Side-chain edits in a minibinder against a Pantoea N-acetyltransferase

The target was an N-acetyltransferase from Pantoea.

Target sequence: MEIKIGHIEDRQTEEYIIQQLWQHNSRFADVNMKPLNVILYDDEQHIQGGLLAHTWFGTLDIHYLWIDEAHRKHGTGRELMQKAEEEARRRGCHMAVVDTLSFQARGFYEKLGYRVYGEQDGYAQRFARYYLAKRL

Starting minibinder: RRMILVVQFREEDEDGNTVDVDLTHVLDDDGRITKISARLVRHVGDEETEFTIEVSLEELGYNPDKDSEEELVDRMLERAREEEKAARQ

Predicted structure:
Amino acid sequence: MEIKIGHIEDRQTEEYIIQQLWQHNSRFADVNMKPLNVILYDDEQHIQGGLLAHTWFGTLDIHYLWIDEAHRKHGTGRELMQKAEEEARRRGCHMAVVDTLSFQARGFYEKLGYRVYGEQDGYAQRFARYYLAKRL
Amino acid sequence: RRMILVVQFREEDEDGNTVDVDLTHVLDDDGRITKISARLVRHVGDEETEFTIEVSLEELGYNPDKDSEEELVDRMLERAREEEKAARQ
């Protein structure tokens, strides 16, 4: 038996481990982990923003939200979030969660009805990470 | 300037086949949906089939003053599945 420490991504190994965990978790509930992405394009098919998420256990779990600077003052972030929430509700999700660092957009999420339920300090020894949730 | 919003997700059909869905929304300057289309990629065993359809909001019977966007999506998906099934024969 050998323990190895890896310092680079290994997609095949990661997928195997995740599959084993999902198989275990399915004993307790319908995991039903599925991707949900919302991508914004301009007329030339250039990506101007995106939201990457999954749904599982009745929860929309938002991992990334990025919007090109040119679009940030036009309600674009709200639109991406609203579309993700609408699709998650269509799937029967009852909750959405997201986390963000203290120098990022906590106020943005709070204006959309998200509430902080957790905080962890110490990121780069000076920033907090906020964990937010919204009832859908 | 026109913006295009694509909602991408995965679902399963009644036979357990994976279906990847792209719902494309064409937005006007006010953020209102002017067109919607669906792209379905169905995985059956080792094979993939792709089906794409665009349906006008009028043909879907969608009234933005009375109907929710969730209702629009439901109607679009129902229509896309019906048309895909007809195309497969």

All structures and effects on binding described here were computed by a predictive model, and none was measured in a laboratory.

The first candidate, R1G, scored far above the starting design. Arg1, in the loop at the binder's N-terminus, had only grazed the target's Asp43, and glycine did the same. Further along the binder, Phe9 gained contact with target Leu36, Arg10 formed a backbone hydrogen bond with target Pro35, and Glu69 no longer lay near the like charge of target Glu86. Removing the long side chain may have let the binder's first strand settle better. R1G was carried forward.

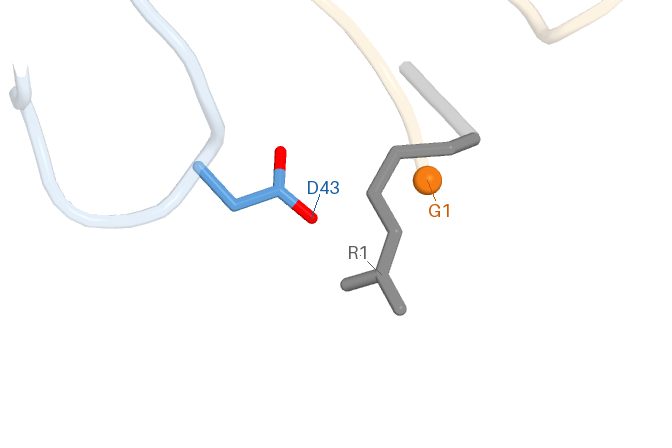
R1G beside target Asp43, with the old side chain in gray, the new one in orange and target residues in blue. Each close-up shows one of several predicted models, with close polar atoms joined by dashes; the description keeps to bonds found in a majority of the models.

With R2S+V7I, predicted affinity fell far below that of the best design so far. The binder's Arg2 had formed a salt bridge with target Asp43, while its Val7, in the first strand, had rested against target Val38 and Glu87. The model could not place the edited binder reliably. Either the lost charge pair or crowding by the larger isoleucine could have been responsible, and neither edit was kept.

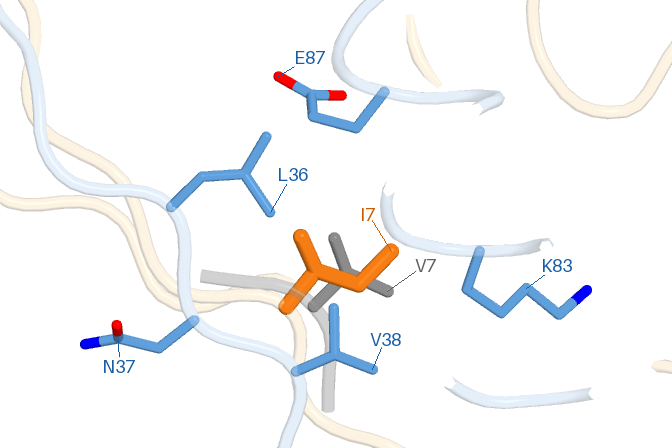
V7I with target Leu36, Asn37, Val38, Lys83 and Glu87.

E69Y came out behind in the prediction and was dropped. Glu69, on the binder's helix, had formed a salt bridge with target Lys83 while lying near the like charge of target Glu79. Tyrosine instead leaned against the target's Lys83 and Glu86. The neutral ring removed both an attraction and a repulsion, and the result suggests that the salt bridge was worth more than the relief.

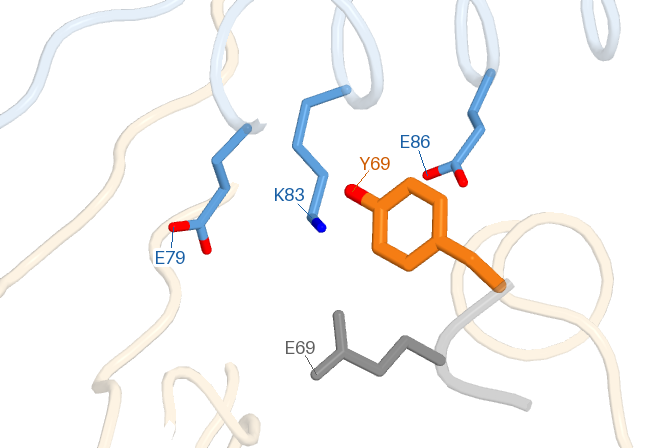
E69Y with target Glu79, Lys83 and Glu86.

L40R was predicted to strengthen binding. This position in the binder's third strand made no lasting contact with the target as either leucine or arginine, and the only difference elsewhere was that binder Glu12 no longer touched target Lys34. The contacts do not explain the gain. The best design so far now carried R1G+L40R.

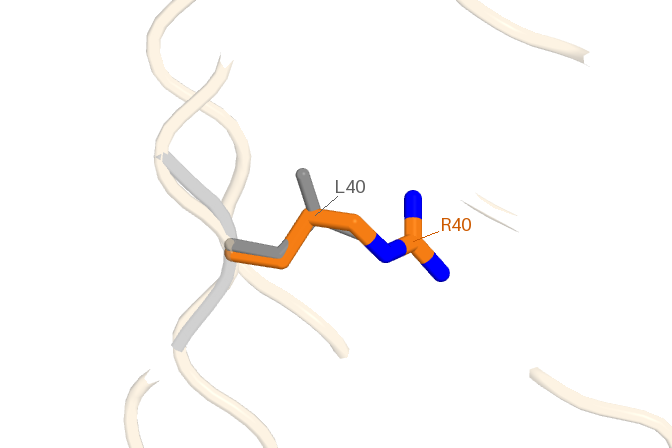
L40R in the binder, with no target residue close enough to be drawn.

The modelled interface deteriorated sharply with D74L. Asp74 on the binder's helix had formed a salt bridge with target Arg90. Leucine still touched that arginine but could not balance its charge, and the binder's positive Arg81 now lay close to it. Binder Phe9 and Glu11 also lost their contacts with target Arg91, as did binder Val7 with target Glu87. This basic patch appeared to need an acidic partner, and Asp74 stayed.

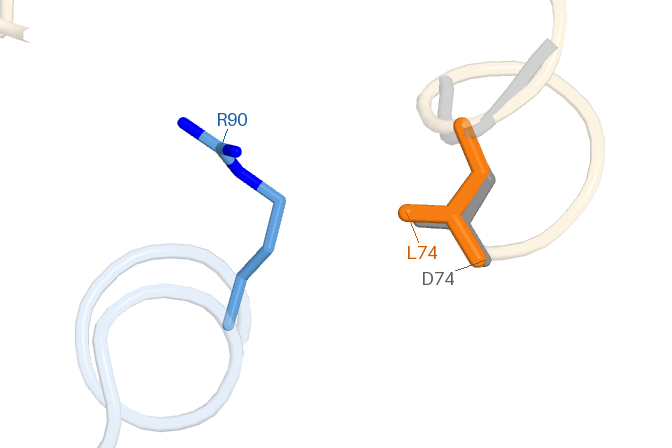
D74L beside target Arg90.

I4V+R10L scored far below the best design so far and was discarded. Both edits lay in the binder's first strand, where Ile4 had shared a backbone hydrogen bond with target Tyr41 and Arg10 had lain against target Pro35. No dependable arrangement of the complex emerged afterward. Valine can make the same backbone bond and leucine can sit against proline, so the old contacts neither explain the loss nor single out either edit.

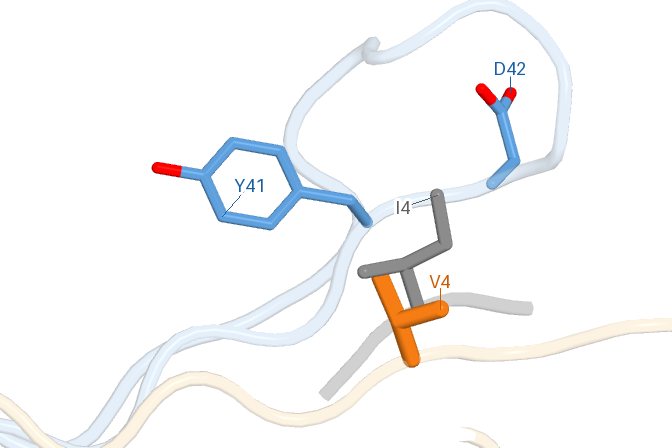
I4V with target Tyr41 and Asp42.

R2E left predicted affinity essentially unchanged. In the best design so far, this binder loop residue held target Asp43 through a hydrogen bond between backbones, and glutamate preserved it. A bond that uses no side-chain atoms can survive a reversal of charge, which probably accounts for the tolerance. The edit was not carried forward.

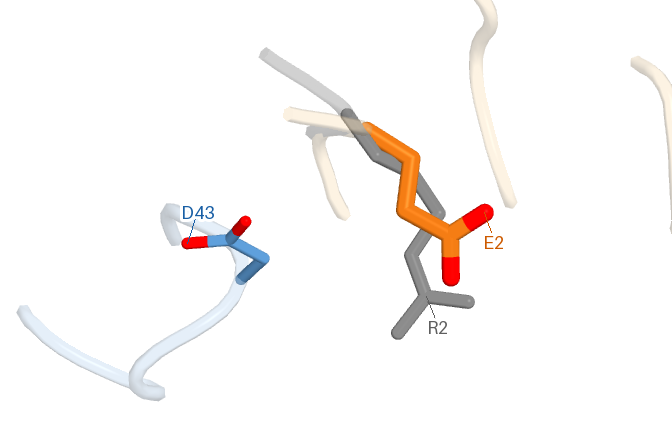
R2E beside target Asp43.

E84D scored about level with the best design so far and was not kept. Neither glutamate nor the shorter aspartate made steady contact with the target from this position on the binder's helix. A salt bridge between binder Glu11 and target Arg91 disappeared at no evident cost, suggesting that not every charge pair in a modelled interface matters.

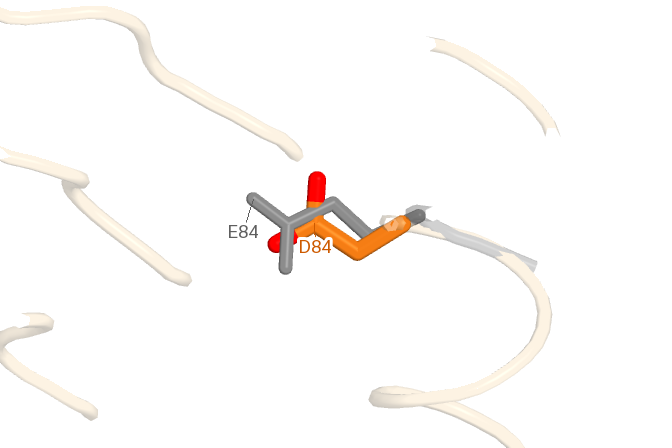
E84D in the binder, with no target residue near enough to be shown.

Q8F was predicted to weaken binding greatly. Gln8, in the binder's first strand, had hydrogen-bonded to target Asn37 through both backbone and side chain. Phenylalanine kept the backbone bond and touched target Asn37 and Ile39, but its ring could not replace the polar bond. Although binder Leu5 gained target Leu80, the binder's Arg2, Val7 and Phe9 lost contacts with target Asp43, Glu87 and Arg91, respectively. The bulky ring may have shifted the whole strand, and Gln8 was retained.

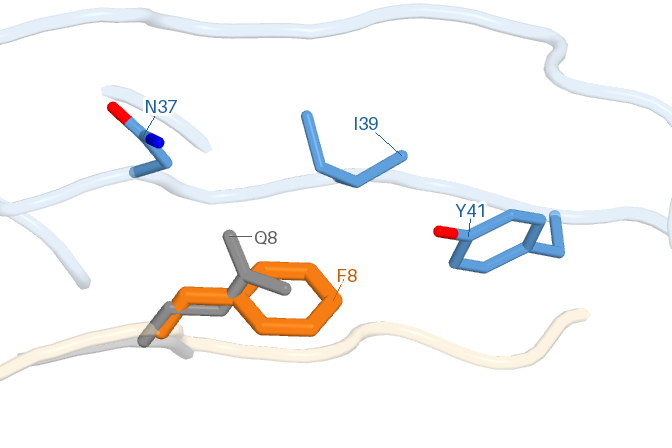
Q8F with target Asn37, Ile39 and Tyr41.

R10E made little difference to the prediction and was set aside. Glutamate lay against target Pro35 as the binder's arginine had, plausibly because both offer a stretch of methylene groups to the proline ring. Elsewhere, binder Leu5 reached target Glu79, and binder Glu11 gave up its salt bridge with target Arg91.

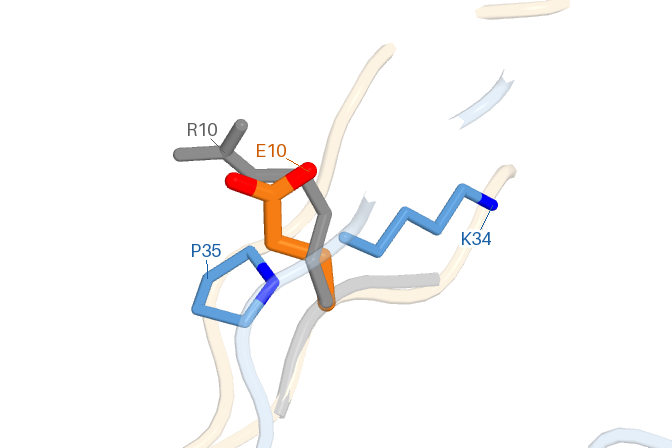
R10E with target Lys34 and Pro35.

Predicted affinity rose with I4T+V73G. Threonine kept the binder strand's backbone hydrogen bond with target Tyr41. On the binder's helix, Val73 had pressed against target Arg90, whereas glycine hardly reached it. Binder Leu5 now met target Leu80, and binder Val7 and His25 met target Lys83. In exchange, the side chains of binder Gln8 and Phe9 let go of target Asn37 and Arg91, respectively. Less bulk at position 73 may have let the binder sit closer to the target's helix, though this candidate alone could not separate the edits. Both were carried forward.

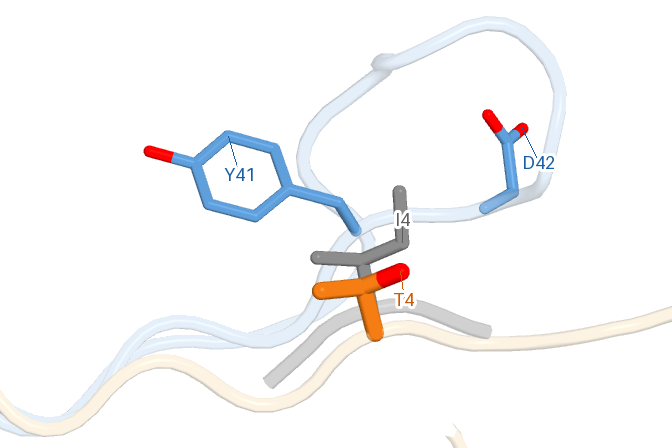
I4T with target Tyr41 and Asp42.

T4L came out even with this new best design so far, and Thr4 stayed. Leucine made the same backbone hydrogen bond with target Tyr41. Since a small polar side chain and a larger hydrophobic one fared alike, binder position 4 seemed to contribute mainly through its backbone.

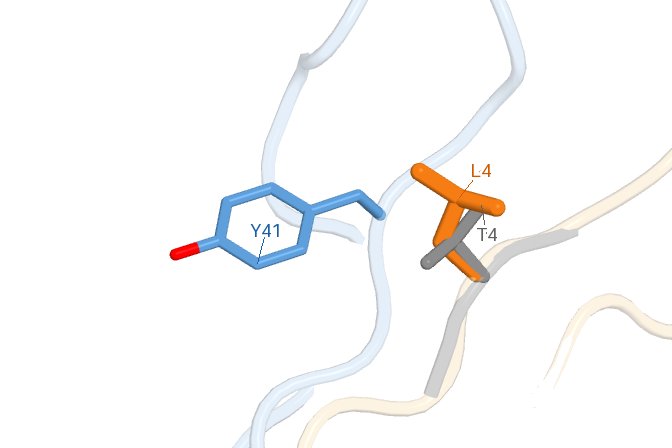
T4L beside target Tyr41.

With V7P, predicted affinity fell steeply. Val7 had sat in the middle of the binder's first strand, touching Val38 on the target's strand and Lys83 and Glu87 on its helix. The proline variant could not be placed with any certainty and was dropped. Proline lacks an amide hydrogen and restricts the backbone, so it probably distorted the strand that paired with the target.

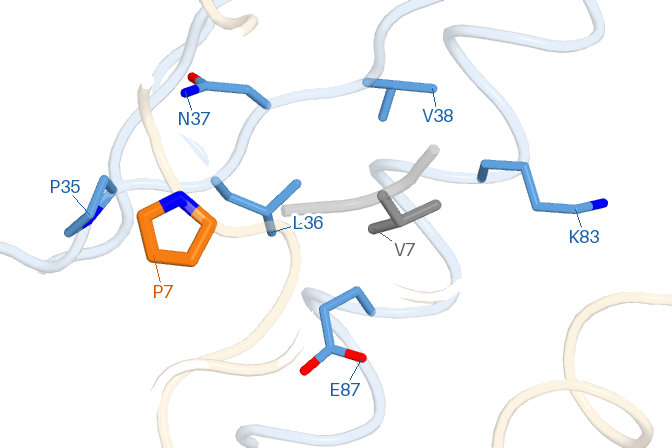
V7P laid onto the earlier design's pose, with target Pro35, Leu36, Asn37, Val38, Lys83 and Glu87.

T4I+R10E scored about the same as the best design so far, and neither edit was kept. Binder Ile4 preserved the backbone bond with target Tyr41, and binder Glu10 the contact with target Pro35. R10E had already been neutral alone, so restoring isoleucine apparently cost little. That points to V73G as the likelier source of the gain from I4T+V73G.

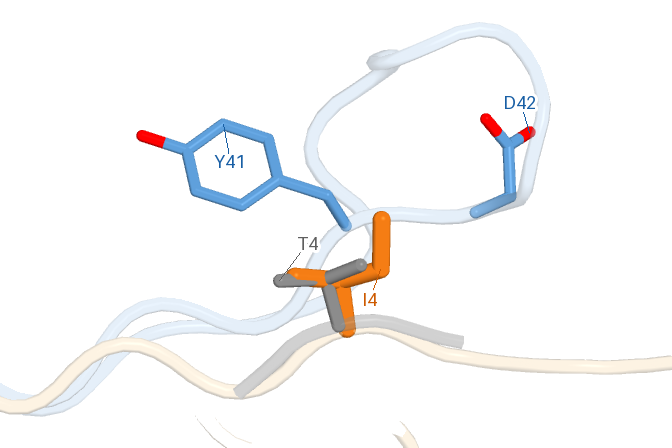
T4I with target Tyr41 and Asp42.

E69L came out far behind in the prediction. Binder Glu69 had kept its salt bridge with target Lys83 despite the nearby target acids Glu79 and Glu86, and with leucine the model found no trustworthy placement for the binder. As with tyrosine earlier, an uncharged replacement fared worse, supporting the inference that pairing with the lysine outweighed the repulsion. Glu69 remained.

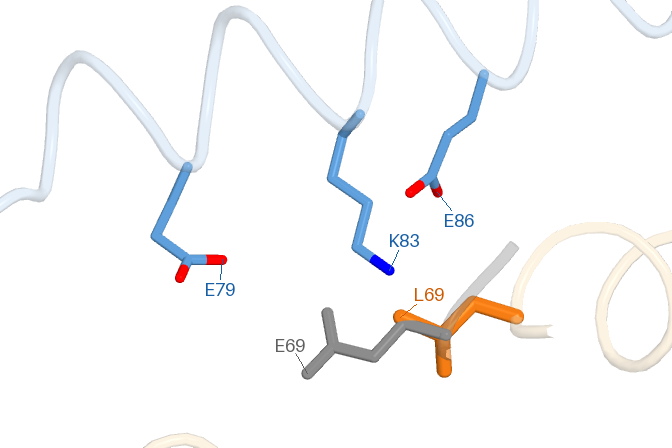
E69L with target Glu79, Lys83 and Glu86.

F9N was predicted to weaken binding and was not adopted. Phe9, in the binder's first strand, had rested against target Glu87. Asparagine kept that contact and added hydrogen bonds to target Glu87 and Arg91. Binder Gln8 regained its side-chain contacts with target Asn37, while binder Arg10 left target Pro35. Surface hydrogen bonds must compete with water, and these apparently did not make up for the broad face of the ring.

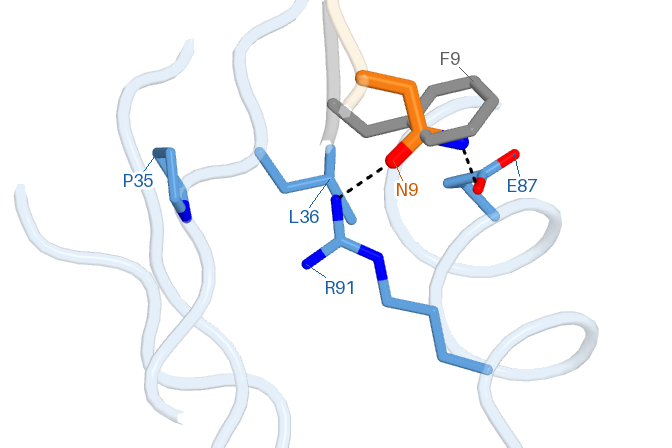
F9N with target Pro35, Leu36, Glu87 and Arg91.

The modelled interface deteriorated greatly with G73Y. Where the binder's glycine had only brushed target Arg90, tyrosine lay against it. Binder Leu5 traded target Leu80 for target Leu40, and binder Val7 lost target Glu87. The large ring seems to have wedged the binder away from the target's helix, which fits the earlier gain when valine gave way to glycine. Gly73 was kept.

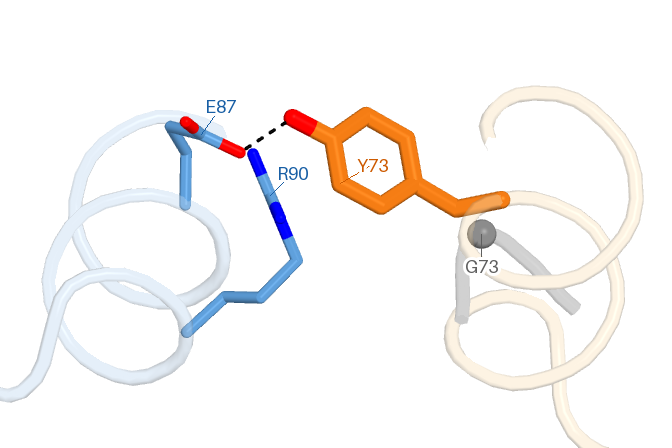
G73Y with target Glu87 and Arg90.

F9E scored far below the best design so far and was discarded. Like phenylalanine, the binder's glutamate touched target Glu87, but it set one negative charge beside another. Renewed contacts between binder Gln8 and target Asn37 did not compensate. Repulsion added to the loss of the ring would explain why this drop was larger than with neutral asparagine.

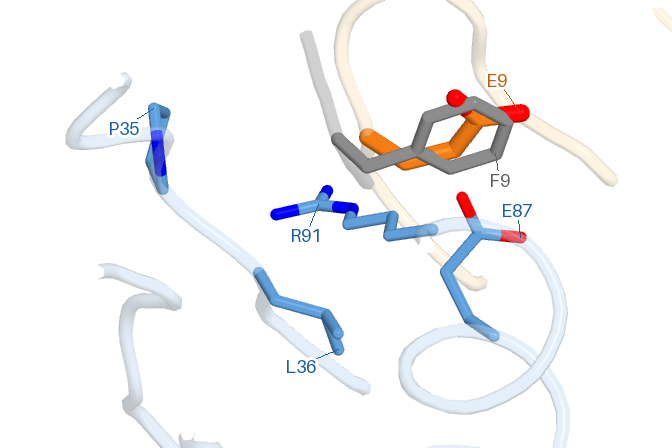
F9E with target Pro35, Leu36, Glu87 and Arg91.

Predicted affinity fell sharply with M3L+F9D. Met3, at the start of the binder's first strand, had nestled among target Leu40, Tyr41, Asp42, Gln48 and His71, and the branched leucine no longer reached Tyr41 or Gln48. Binder Asp9 formed a salt bridge with target Arg91 but sat against the like charge of target Glu87, while binder Arg10 exchanged target Pro35 for a backbone hydrogen bond to target Lys34. The result resembled F9E, although M3L may have shared in the loss. Neither edit was kept.

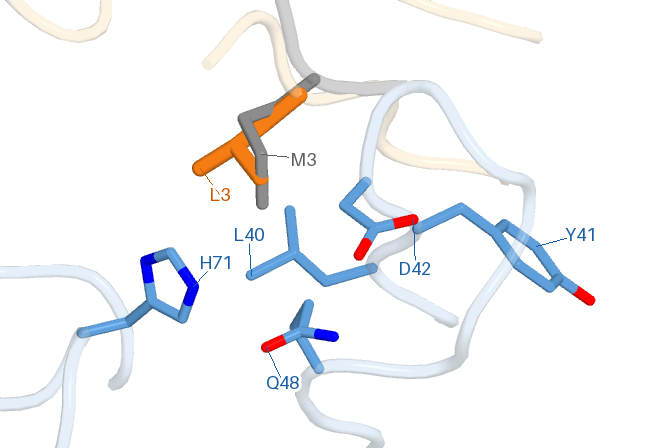
M3L with target Leu40, Tyr41, Asp42, Gln48 and His71.

The best design overall was R1G+I4T+L40R+V73G. It scored far above the starting design, and its interface was predicted with confidence.

Final sequence: GRMTLVVQFREEDEDGNTVDVDLTHVLDDDGRITKISARRVRHVGDEETEFTIEVSLEELGYNPDKDSEEELGDRMLERAREEEKAARQ

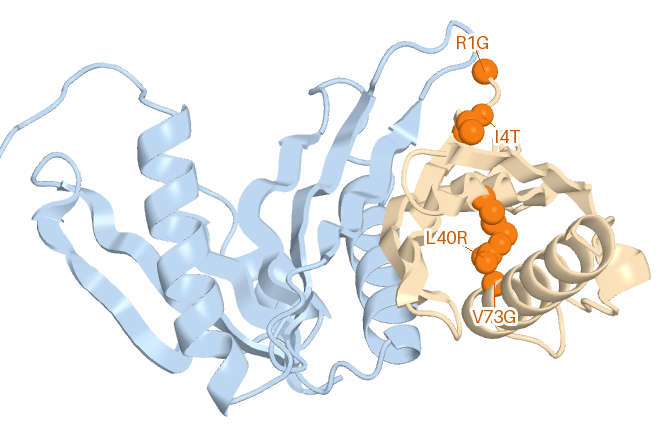
The final complex, with the target in pale blue, the binder in pale orange and the side chains that differ from the start as orange spheres.

The predictions favor a binder that pairs a regular strand with the target's own, with binder positions 4, 6 and 8 bonding through their backbones to target Tyr41, Ile39 and Asn37. Hydrophobic side chains along that strand supply the packing: binder Met3 near target Leu40 and His71, binder Leu5 and Val7 between target Val38 and the helix bearing Lys83, and binder Phe9 against target Glu87. Glutamine is preferred to phenylalanine at binder position 8. Position 4 accepts threonine, isoleucine or leucine, and positions 2 and 10 accept arginine or glutamate, though the losses with R2S+V7I and I4V+R10L warn against assuming that anything fits there.

On the binder's helix, the predictions favor acids at positions 69 and 74, facing target Lys83 and Arg90, and minimal bulk at position 73. They also favor Gly1 and Arg40 in the binder, for reasons that direct contacts do not show. They disfavor proline within the pairing strand, asparagine or especially an acid in place of the binder's Phe9, a large ring at position 73, and hydrophobic replacements for its Glu69 or Asp74.